Single side-chain swaps in a minibinder for ribosomal protein uL23

The starting design is a 92-residue minibinder that lays its third and fourth helices against uL23, a protein of the large subunit of the bacterial ribosome. All structures and binding changes described here are computer predictions, not laboratory measurements.

Target sequence: MKKTVFEIIRRPIVTEKSNYLSSYHNQYVFEVDKRATKTAIREAIETIFDVKVDRVNTMLVPAKQSRNLRNRQMRTRSSAYKKAIVTLAEGERIPIFEGVE

Starting design: SMSDREVVRLQAKRFLRALRAEPDQNENVRRMIRLTREIIDLVERGASVDDIMRVAQRLFGVFLKAEDLSERATVHFFRLIKAVSKFRRRQQ

Predicted complex (target, then binder):
Amino acid sequence: MKKTVFEIIRRPIVTEKSNYLSSYHNQYVFEVDKRATKTAIREAIETIFDVKVDRVNTMLVPAKQSRNLRNRQMRTRSSAYKKAIVTLAEGERIPIFEGVE
Amino acid sequence: SMSDREVVRLQAKRFLRALRAEPDQNENVRRMIRLTREIIDLVERGASVDDIMRVAQRLFGVFLKAEDLSERATVHFFRLIKAVSKFRRRQQ
């Protein structure tokens, strides 16, 4: 079944590093559908946020494992996901991020 | 055809319905319900896009903290964000 634009972006990733990227490099970080192409991600961001995208870089983030040393079981790990770093065209910004606390 | 304001209202109501269907009605879900109702109220009162955007920014902040939100609610969240973003852009 074909995924819509709204199913490509899973969630914004907001960390100390991503706040730096948005503040100083006009770059925003998202978790995206693992099968999404750079072109699909560009289209989704442009459609959802009504901005122009200059560049999309993607990487796969491997699943994490953790151990509960008390009972020696492997804990349920987070699944692997695709991360997108989206660079907006000069002068563009995503205002909804400006109110994030 | 619907106006940009009417699209925001429609998508906010759809998001509200999705939030009310969440199996875990935790504090973040309840906060998002409250803020989404506020967006609907602002739209219906004819409030400025800036007022609507301010509440949408608060909603976005709560969304970032929400864990285990369903895929359906997440899809409707981004449909609402699209509607608000388009409304703001076309008011400039």

From helix 3, the binder's Met53, Gln57 and Phe60 gather around the target's Ile96, while Phe60 and Leu64 reach the target's Pro12. From helix 4, Val75, Phe78, Arg79, Ile81, Lys82 and Ser85 cover a largely hydrophobic target surface that includes Phe6, Ile9, Ile48 and Phe49. Farther along, binder Arg88 meets target Pro95, and binder Arg89 forms a salt bridge with target Glu92. Each round makes one swap in the template, meaning the best design so far, and is judged against it.

Round 1 makes the swap Q57M, and predicted affinity decreases sharply. In the template, binder Gln57 hydrogen-bonds to the backbone of target Pro95 and rests against Ile96 and Gly99. The variant has no reliable bound structure, so the cause must be inferred: methionine is similar in length, but its side chain cannot donate a hydrogen bond.

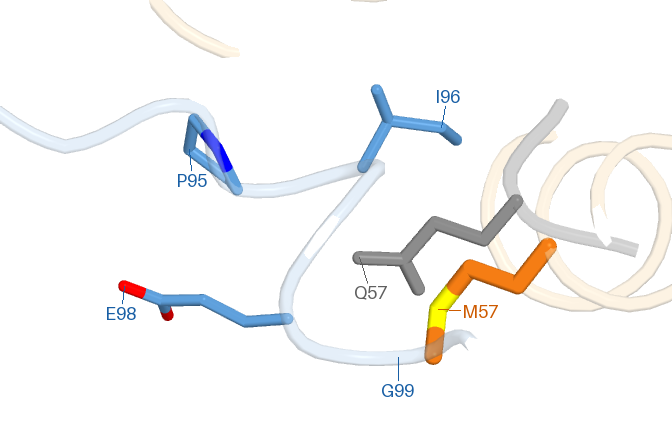
Q57M beside target Pro95, Ile96, Glu98 and Gly99, with the old side chain in gray, the new one in orange and target residues in blue. Throughout, dashed lines are the polar contacts of just the one model drawn; the text goes by what most predictions agree on, which may be fewer bonds.

In round 2, K82H leaves predicted affinity about the same. Histidine at this helix 4 position touches the target's Phe6, Thr47 and Ile48, as lysine does, and adds hydrogen bonds to the backbone of Thr47 and, through its own main chain, of Ile48. The added bonds bring no evident benefit, and the template keeps Lys82.

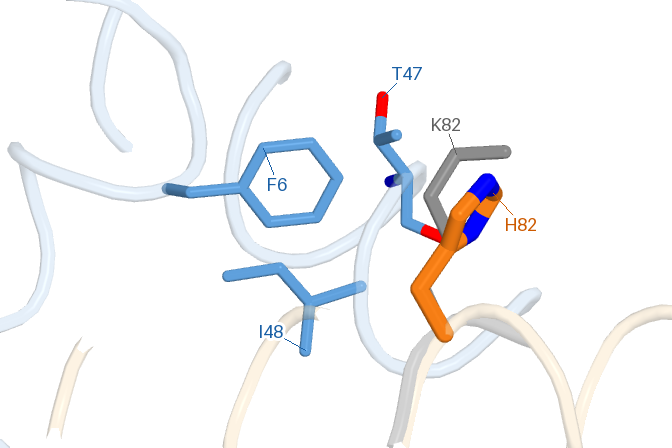
K82H with target Phe6, Thr47 and Ile48.

Round 3 tests R88L, which decreases predicted affinity. Arg88, late in the binder's helix 4, lies against target Pro95, whereas the leucine variant cannot be placed with certainty. Leucine may be too short to reach the proline, or less suited than a charged residue to the edge of the interface.

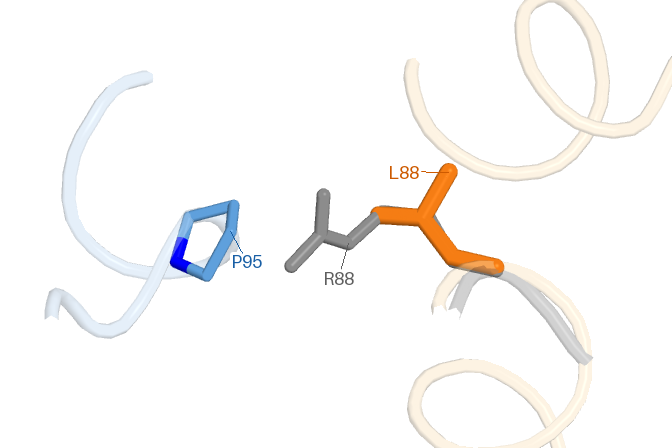
R88L near target Pro95, with the variant laid onto the template's pose.

With L64F in round 4, predicted affinity decreases. Binder Leu64 makes a main-chain hydrogen bond to target Arg11 and fits against Pro12, Val14 and Val100. No dependable pose emerges for the variant. Since phenylalanine is also hydrophobic, the likely difficulty is a rigid ring too bulky for a spot where helix 3 runs close to the target.

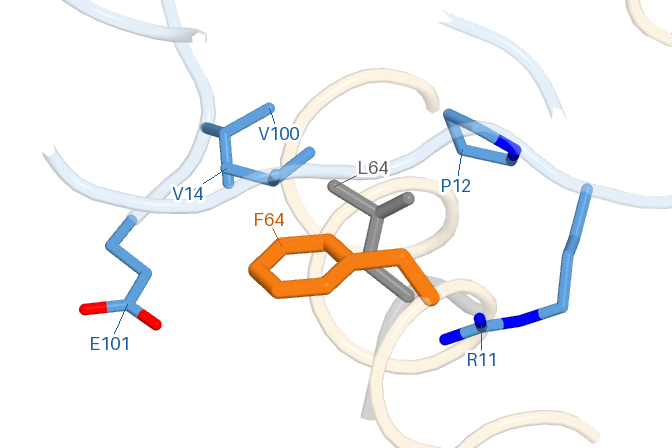
L64F among target Arg11, Pro12, Val14 and Val100.

Round 5 introduces F78L and gives a large decrease in predicted affinity. The Phe78 ring projects from helix 4 onto the target's Ile9 and Ile48. With leucine the binding mode is unresolved, but a smaller, nonaromatic side chain would plausibly leave this hydrophobic site underfilled.

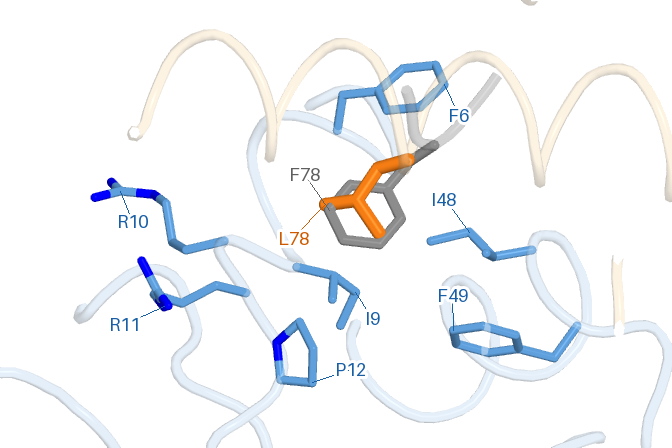
F78L and the target surface around Ile9, Pro12, Ile48 and Phe49.

In round 6 the swap is Q57R, and predicted affinity increases. Arginine preserves glutamine's hydrogen bond to the backbone of target Pro95 and its contact with Ile96. It gives up the contact with Gly99 but also bonds to the backbone of Glu98. Taken with the methionine result, this suggests that the exposed carbonyls here suit a long hydrogen-bond donor. Q57R is carried forward in the template.

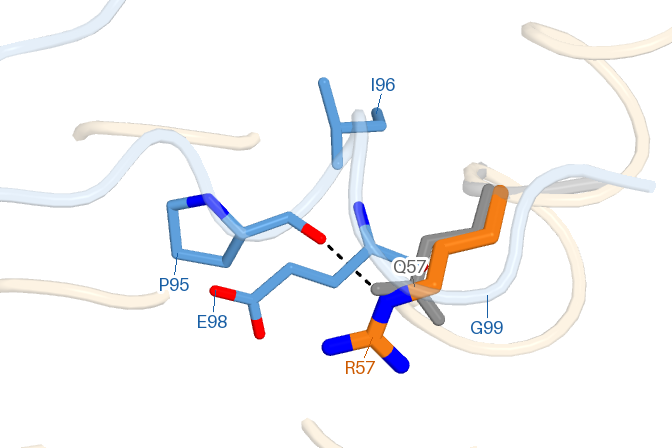
Q57R beside target Pro95, Ile96, Glu98 and Gly99.

G61D, in round 7, decreases predicted affinity steeply. Gly61 on the binder's helix 3 only grazes target Val100, and the aspartate variant finds no trustworthy pose. Glycine may matter for the room it leaves, since aspartate would bring both bulk and a charge that prefers water up against a nonpolar side chain.

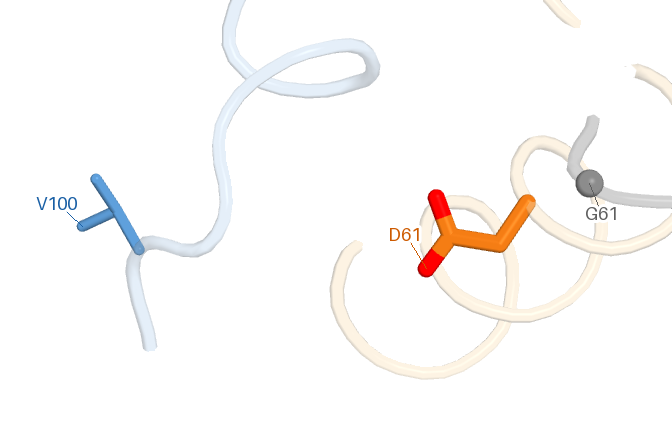
G61D next to target Val100.

Round 8 makes the swap K82D, and a large decrease in predicted affinity follows. Binder Lys82 lies along the target's Phe6, Thr47 and Ile48, while the contacts of aspartate cannot be established. Because histidine is tolerated, a full positive charge is probably unnecessary. Aspartate may instead be too short to cover these residues, and its negative charge may sit poorly near the Thr47 carbonyl.

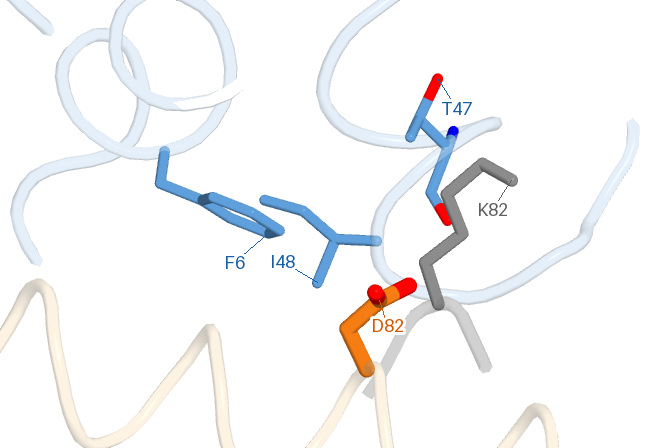
K82D with target Phe6, Thr47 and Ile48.

For R79L in round 9, predicted affinity decreases greatly. Binder Arg79 leans on Phe6 in the target's first helix, and the variant has no well-defined placement. Arginine can offer an aromatic ring both a long aliphatic stem and a flat cationic group, a combination that leucine's hydrophobicity apparently does not replace.

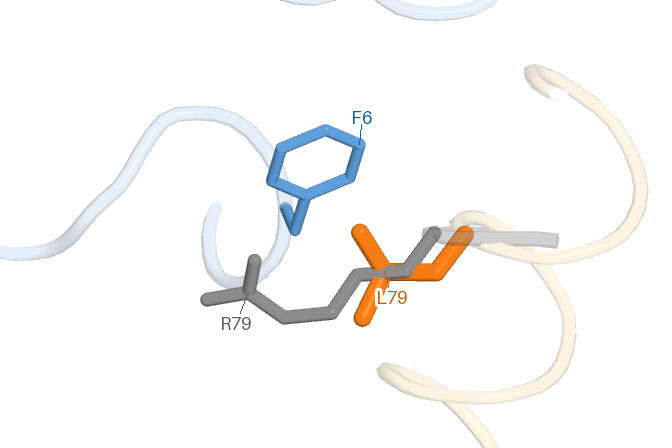
R79L next to target Phe6.

Round 10 tries F78N, and predicted affinity decreases by a wide margin. The swap replaces the binder ring that covers target Ile9 and Ile48 with a small polar amide. Although the resulting pose is uncertain, the outcome agrees with the leucine variant in suggesting that this site needs a large nonpolar surface.

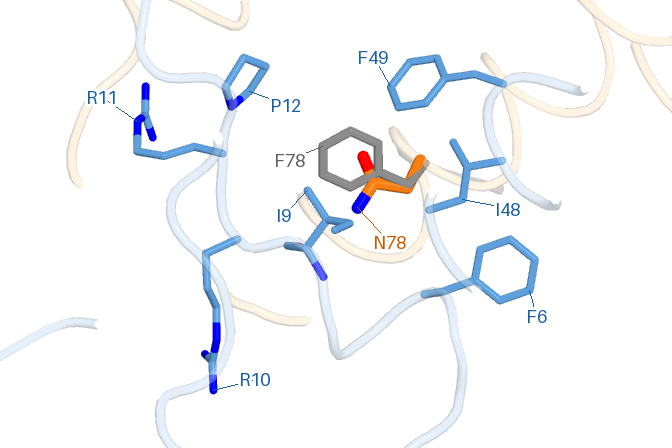
F78N laid onto the template's pose, near target Ile9, Pro12, Ile48 and Phe49.

In round 11, S85F decreases predicted affinity. Binder Ser85 touches only target Phe49, whereas phenylalanine also reaches Ile94, Pro95 and Ile96. One helical turn away, however, binder Arg89 loses its salbridge with target Glu92. The ring may shift the end of helix 4 enough to cost more than the extra packing returns.

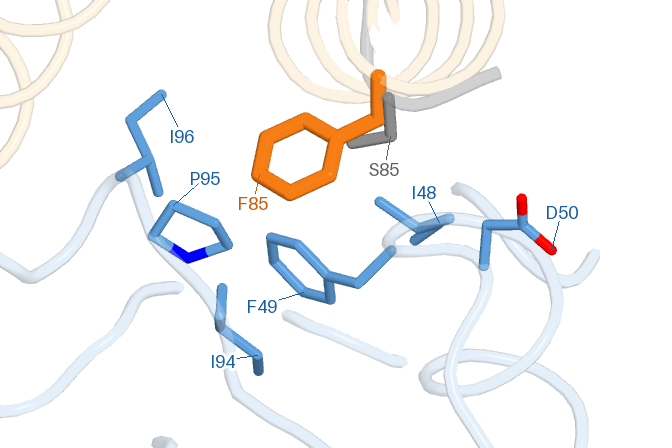
S85F among target Phe49, Ile94, Pro95 and Ile96.

Round 12 tries F78W, and predicted affinity increases. Tryptophan retains phenylalanine's contacts with target Ile9 and Ile48, extends to Pro12 and Phe49, and hydrogen-bonds to the backbone of Ile9. Nearby, binder Leu64 regains contact with target Val100. The indole appears to suit the site by filling more of it while offering an NH group to the target's main chain. F78W joins Q57R in the template.

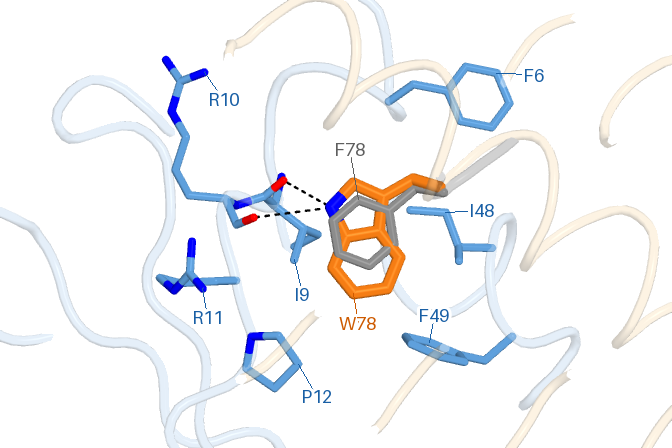
F78W and the target surface around Ile9, Pro12, Ile48 and Phe49.

With L64A in round 13, predicted affinity increases sharply. Alanine keeps the main-chain hydrogen bond to target Arg11 and the contacts with Pro12 and Val14, but no longer reaches Val100. Elsewhere, the binder's Met53, Thr74 and Trp78 pick up contacts with the target's Ile96, Arg10 and Arg11, respectively, while binder Ser85 parts from Phe49. A small side chain probably lets the helices settle closer to the target strand, which would also explain the decrease with phenylalanine. The template now carries Q57R, L64A and F78W.

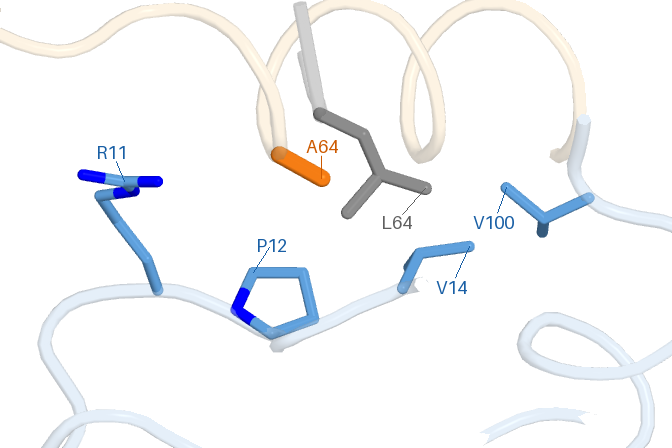
L64A among target Arg11, Pro12, Val14 and Val100.

Round 14 introduces W78I, which strongly decreases predicted affinity. In the current template, binder Trp78 bonds to the backbone of target Ile9 and nestles among Ile9, Arg11, Pro12, Phe30, Ile48 and Phe49. The isoleucine variant yields no reliable complex, presumably because a short, branched side chain can neither span this site nor supply the hydrogen bond.

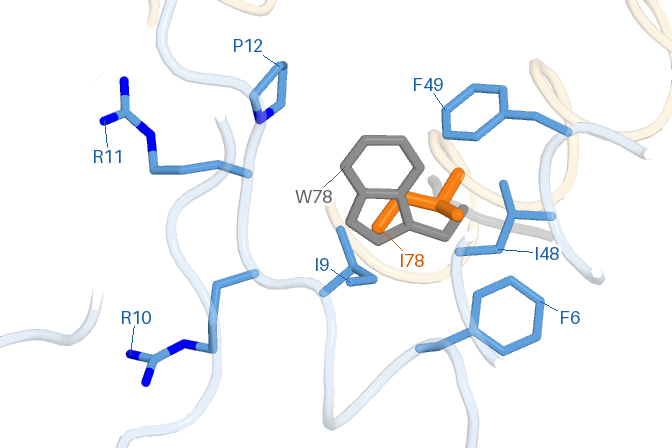
W78I with target Ile9, Arg11, Pro12, Ile48 and Phe49.

E67Q, in round 15, has little effect on predicted affinity. This binder loop residue only brushes target Arg11, whether as glutamate or as glutamine. The negative charge therefore seems to contribute little despite the neighboring arginine, and Glu67 stays.

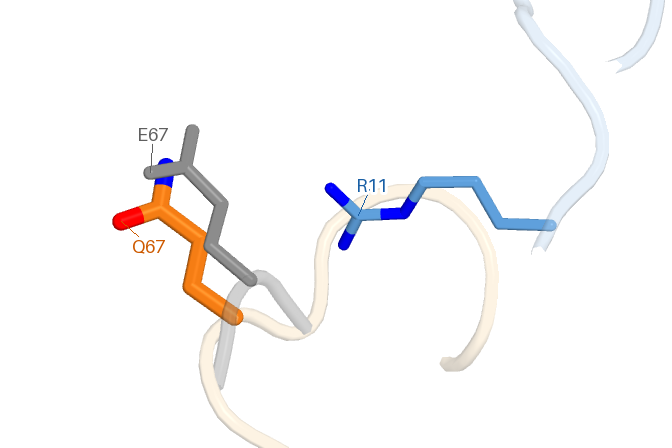
E67Q near target Arg11.

In round 16 the swap is I81K, and predicted affinity shows a large decrease. Binder Ile81 sits against target Phe49, which lysine scarcely reaches. Helix 3 also loosens: Met53 and Arg57 lose their packing against target Ile96, and Phe60 leaves target Pro12. A new main-chain hydrogen bond from binder Leu69 to target Arg10 does not compensate. A charge in this hydrophobic region likely disturbs how the whole binder sits.

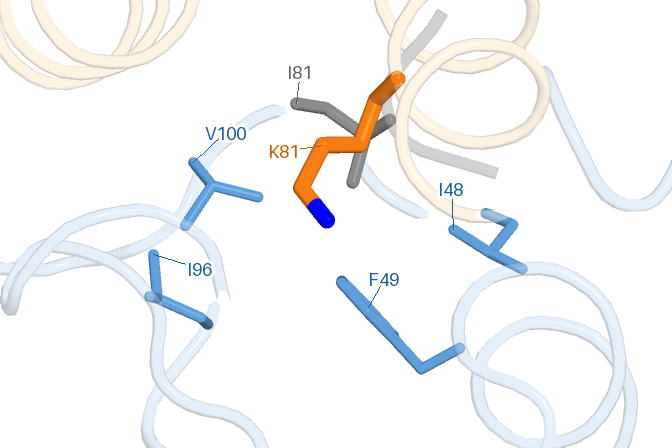
I81K with target Ile48, Phe49, Ile96 and Val100.

Round 17 tests V75A, and predicted affinity is essentially unchanged. Alanine touches target Phe6 just as valine does. The close approach of two negative charges, binder Glu71 and target Glu7, disappears, but this brings no net gain. The template retains Val75.

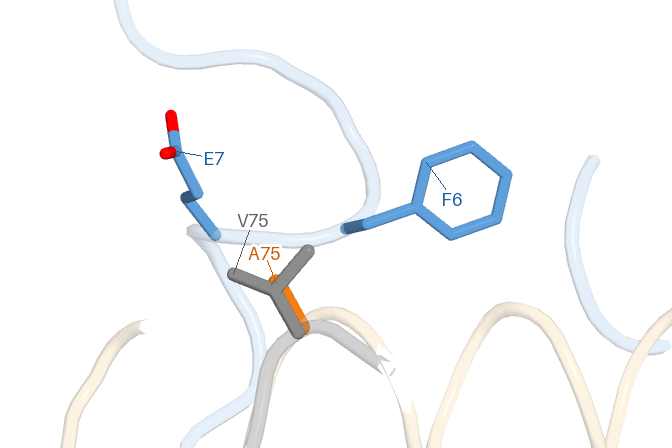
V75A beside target Phe6 and Glu7.

For W78Q in round 18, predicted affinity decreases steeply. Glutamine could in principle donate a hydrogen bond to target Ile9 as tryptophan does, but it lacks the broad ring that reaches Pro12, Phe30, Ile48 and Phe49. Its pose remains undetermined, and the outcome suggests that a donor without aromatic bulk is insufficient.

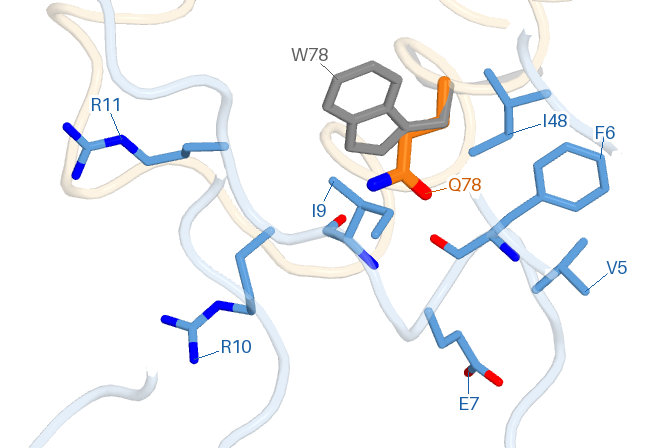
W78Q laid onto the template's pose, near target Phe6, Ile9, Arg11 and Ile48.

Round 19 makes the swap V75K, and predicted affinity holds about steady. Lysine keeps valine's contact with target Phe6 and adds one with Glu7. Binder Glu71 no longer crowds that glutamate, and binder Lys82 gains a hydrogen bond to the backbone of target Thr47. The contacts do not explain why these changes bring no advantage, and the swap is not kept.

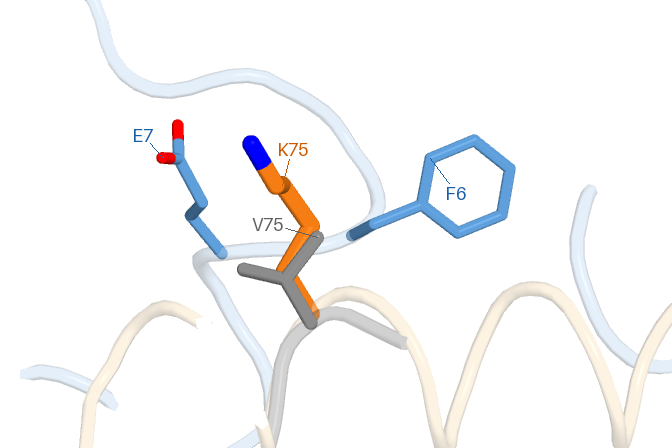
V75K beside target Phe6 and Glu7.

The best design overall is the template from round 13, which combines Q57R, L64A and F78W. Its predicted affinity is far higher than that of the starting design, and its interface is modelled with confidence.

Final design: SMSDREVVRLQAKRFLRALRAEPDQNENVRRMIRLTREIIDLVERGASVDDIMRVARRLFGVFAKAEDLSERATVHFWRLIKAVSKFRRRQQ

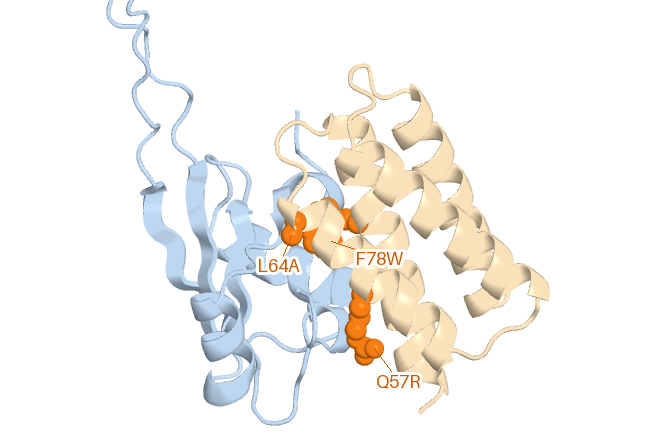
The final complex, with the target in pale blue, the binder in pale orange and the side chains that differ from the start as orange spheres.

Against this face of uL23, the predictions favor a large aromatic anchor at binder position 78. Tryptophan is the best of those tried, filling the site lined by target Ile9, Pro12, Phe30, Ile48 and Phe49 and bonding to the Ile9 backbone. They also favor a small residue at position 64, opposite target Pro12 and Val14, and a long hydrogen-bond donor at position 57. In the final model, Arg57 retains its bond to the target's Pro95 backbone, though not the one to Glu98.

Around these positions, the predictions favor keeping the binder's hydrophobic Ile81 against target Phe49, Arg79 against Phe6, Arg88 against Pro95, and lysine or histidine at position 82. Binder Phe60 provides broad hydrophobic contact and Arg89 pairs with target Asp50 and Glu92, although neither is tested by a swap. Binder positions 67 and 75 tolerate the changes tried. The changes to avoid, as modelled, are smaller nonaromatic residues at 78, phenylalanine at 64 or 85, aspartate at 61 or 82, lysine at 81, and purely nonpolar replacements at 57, 79 or 88.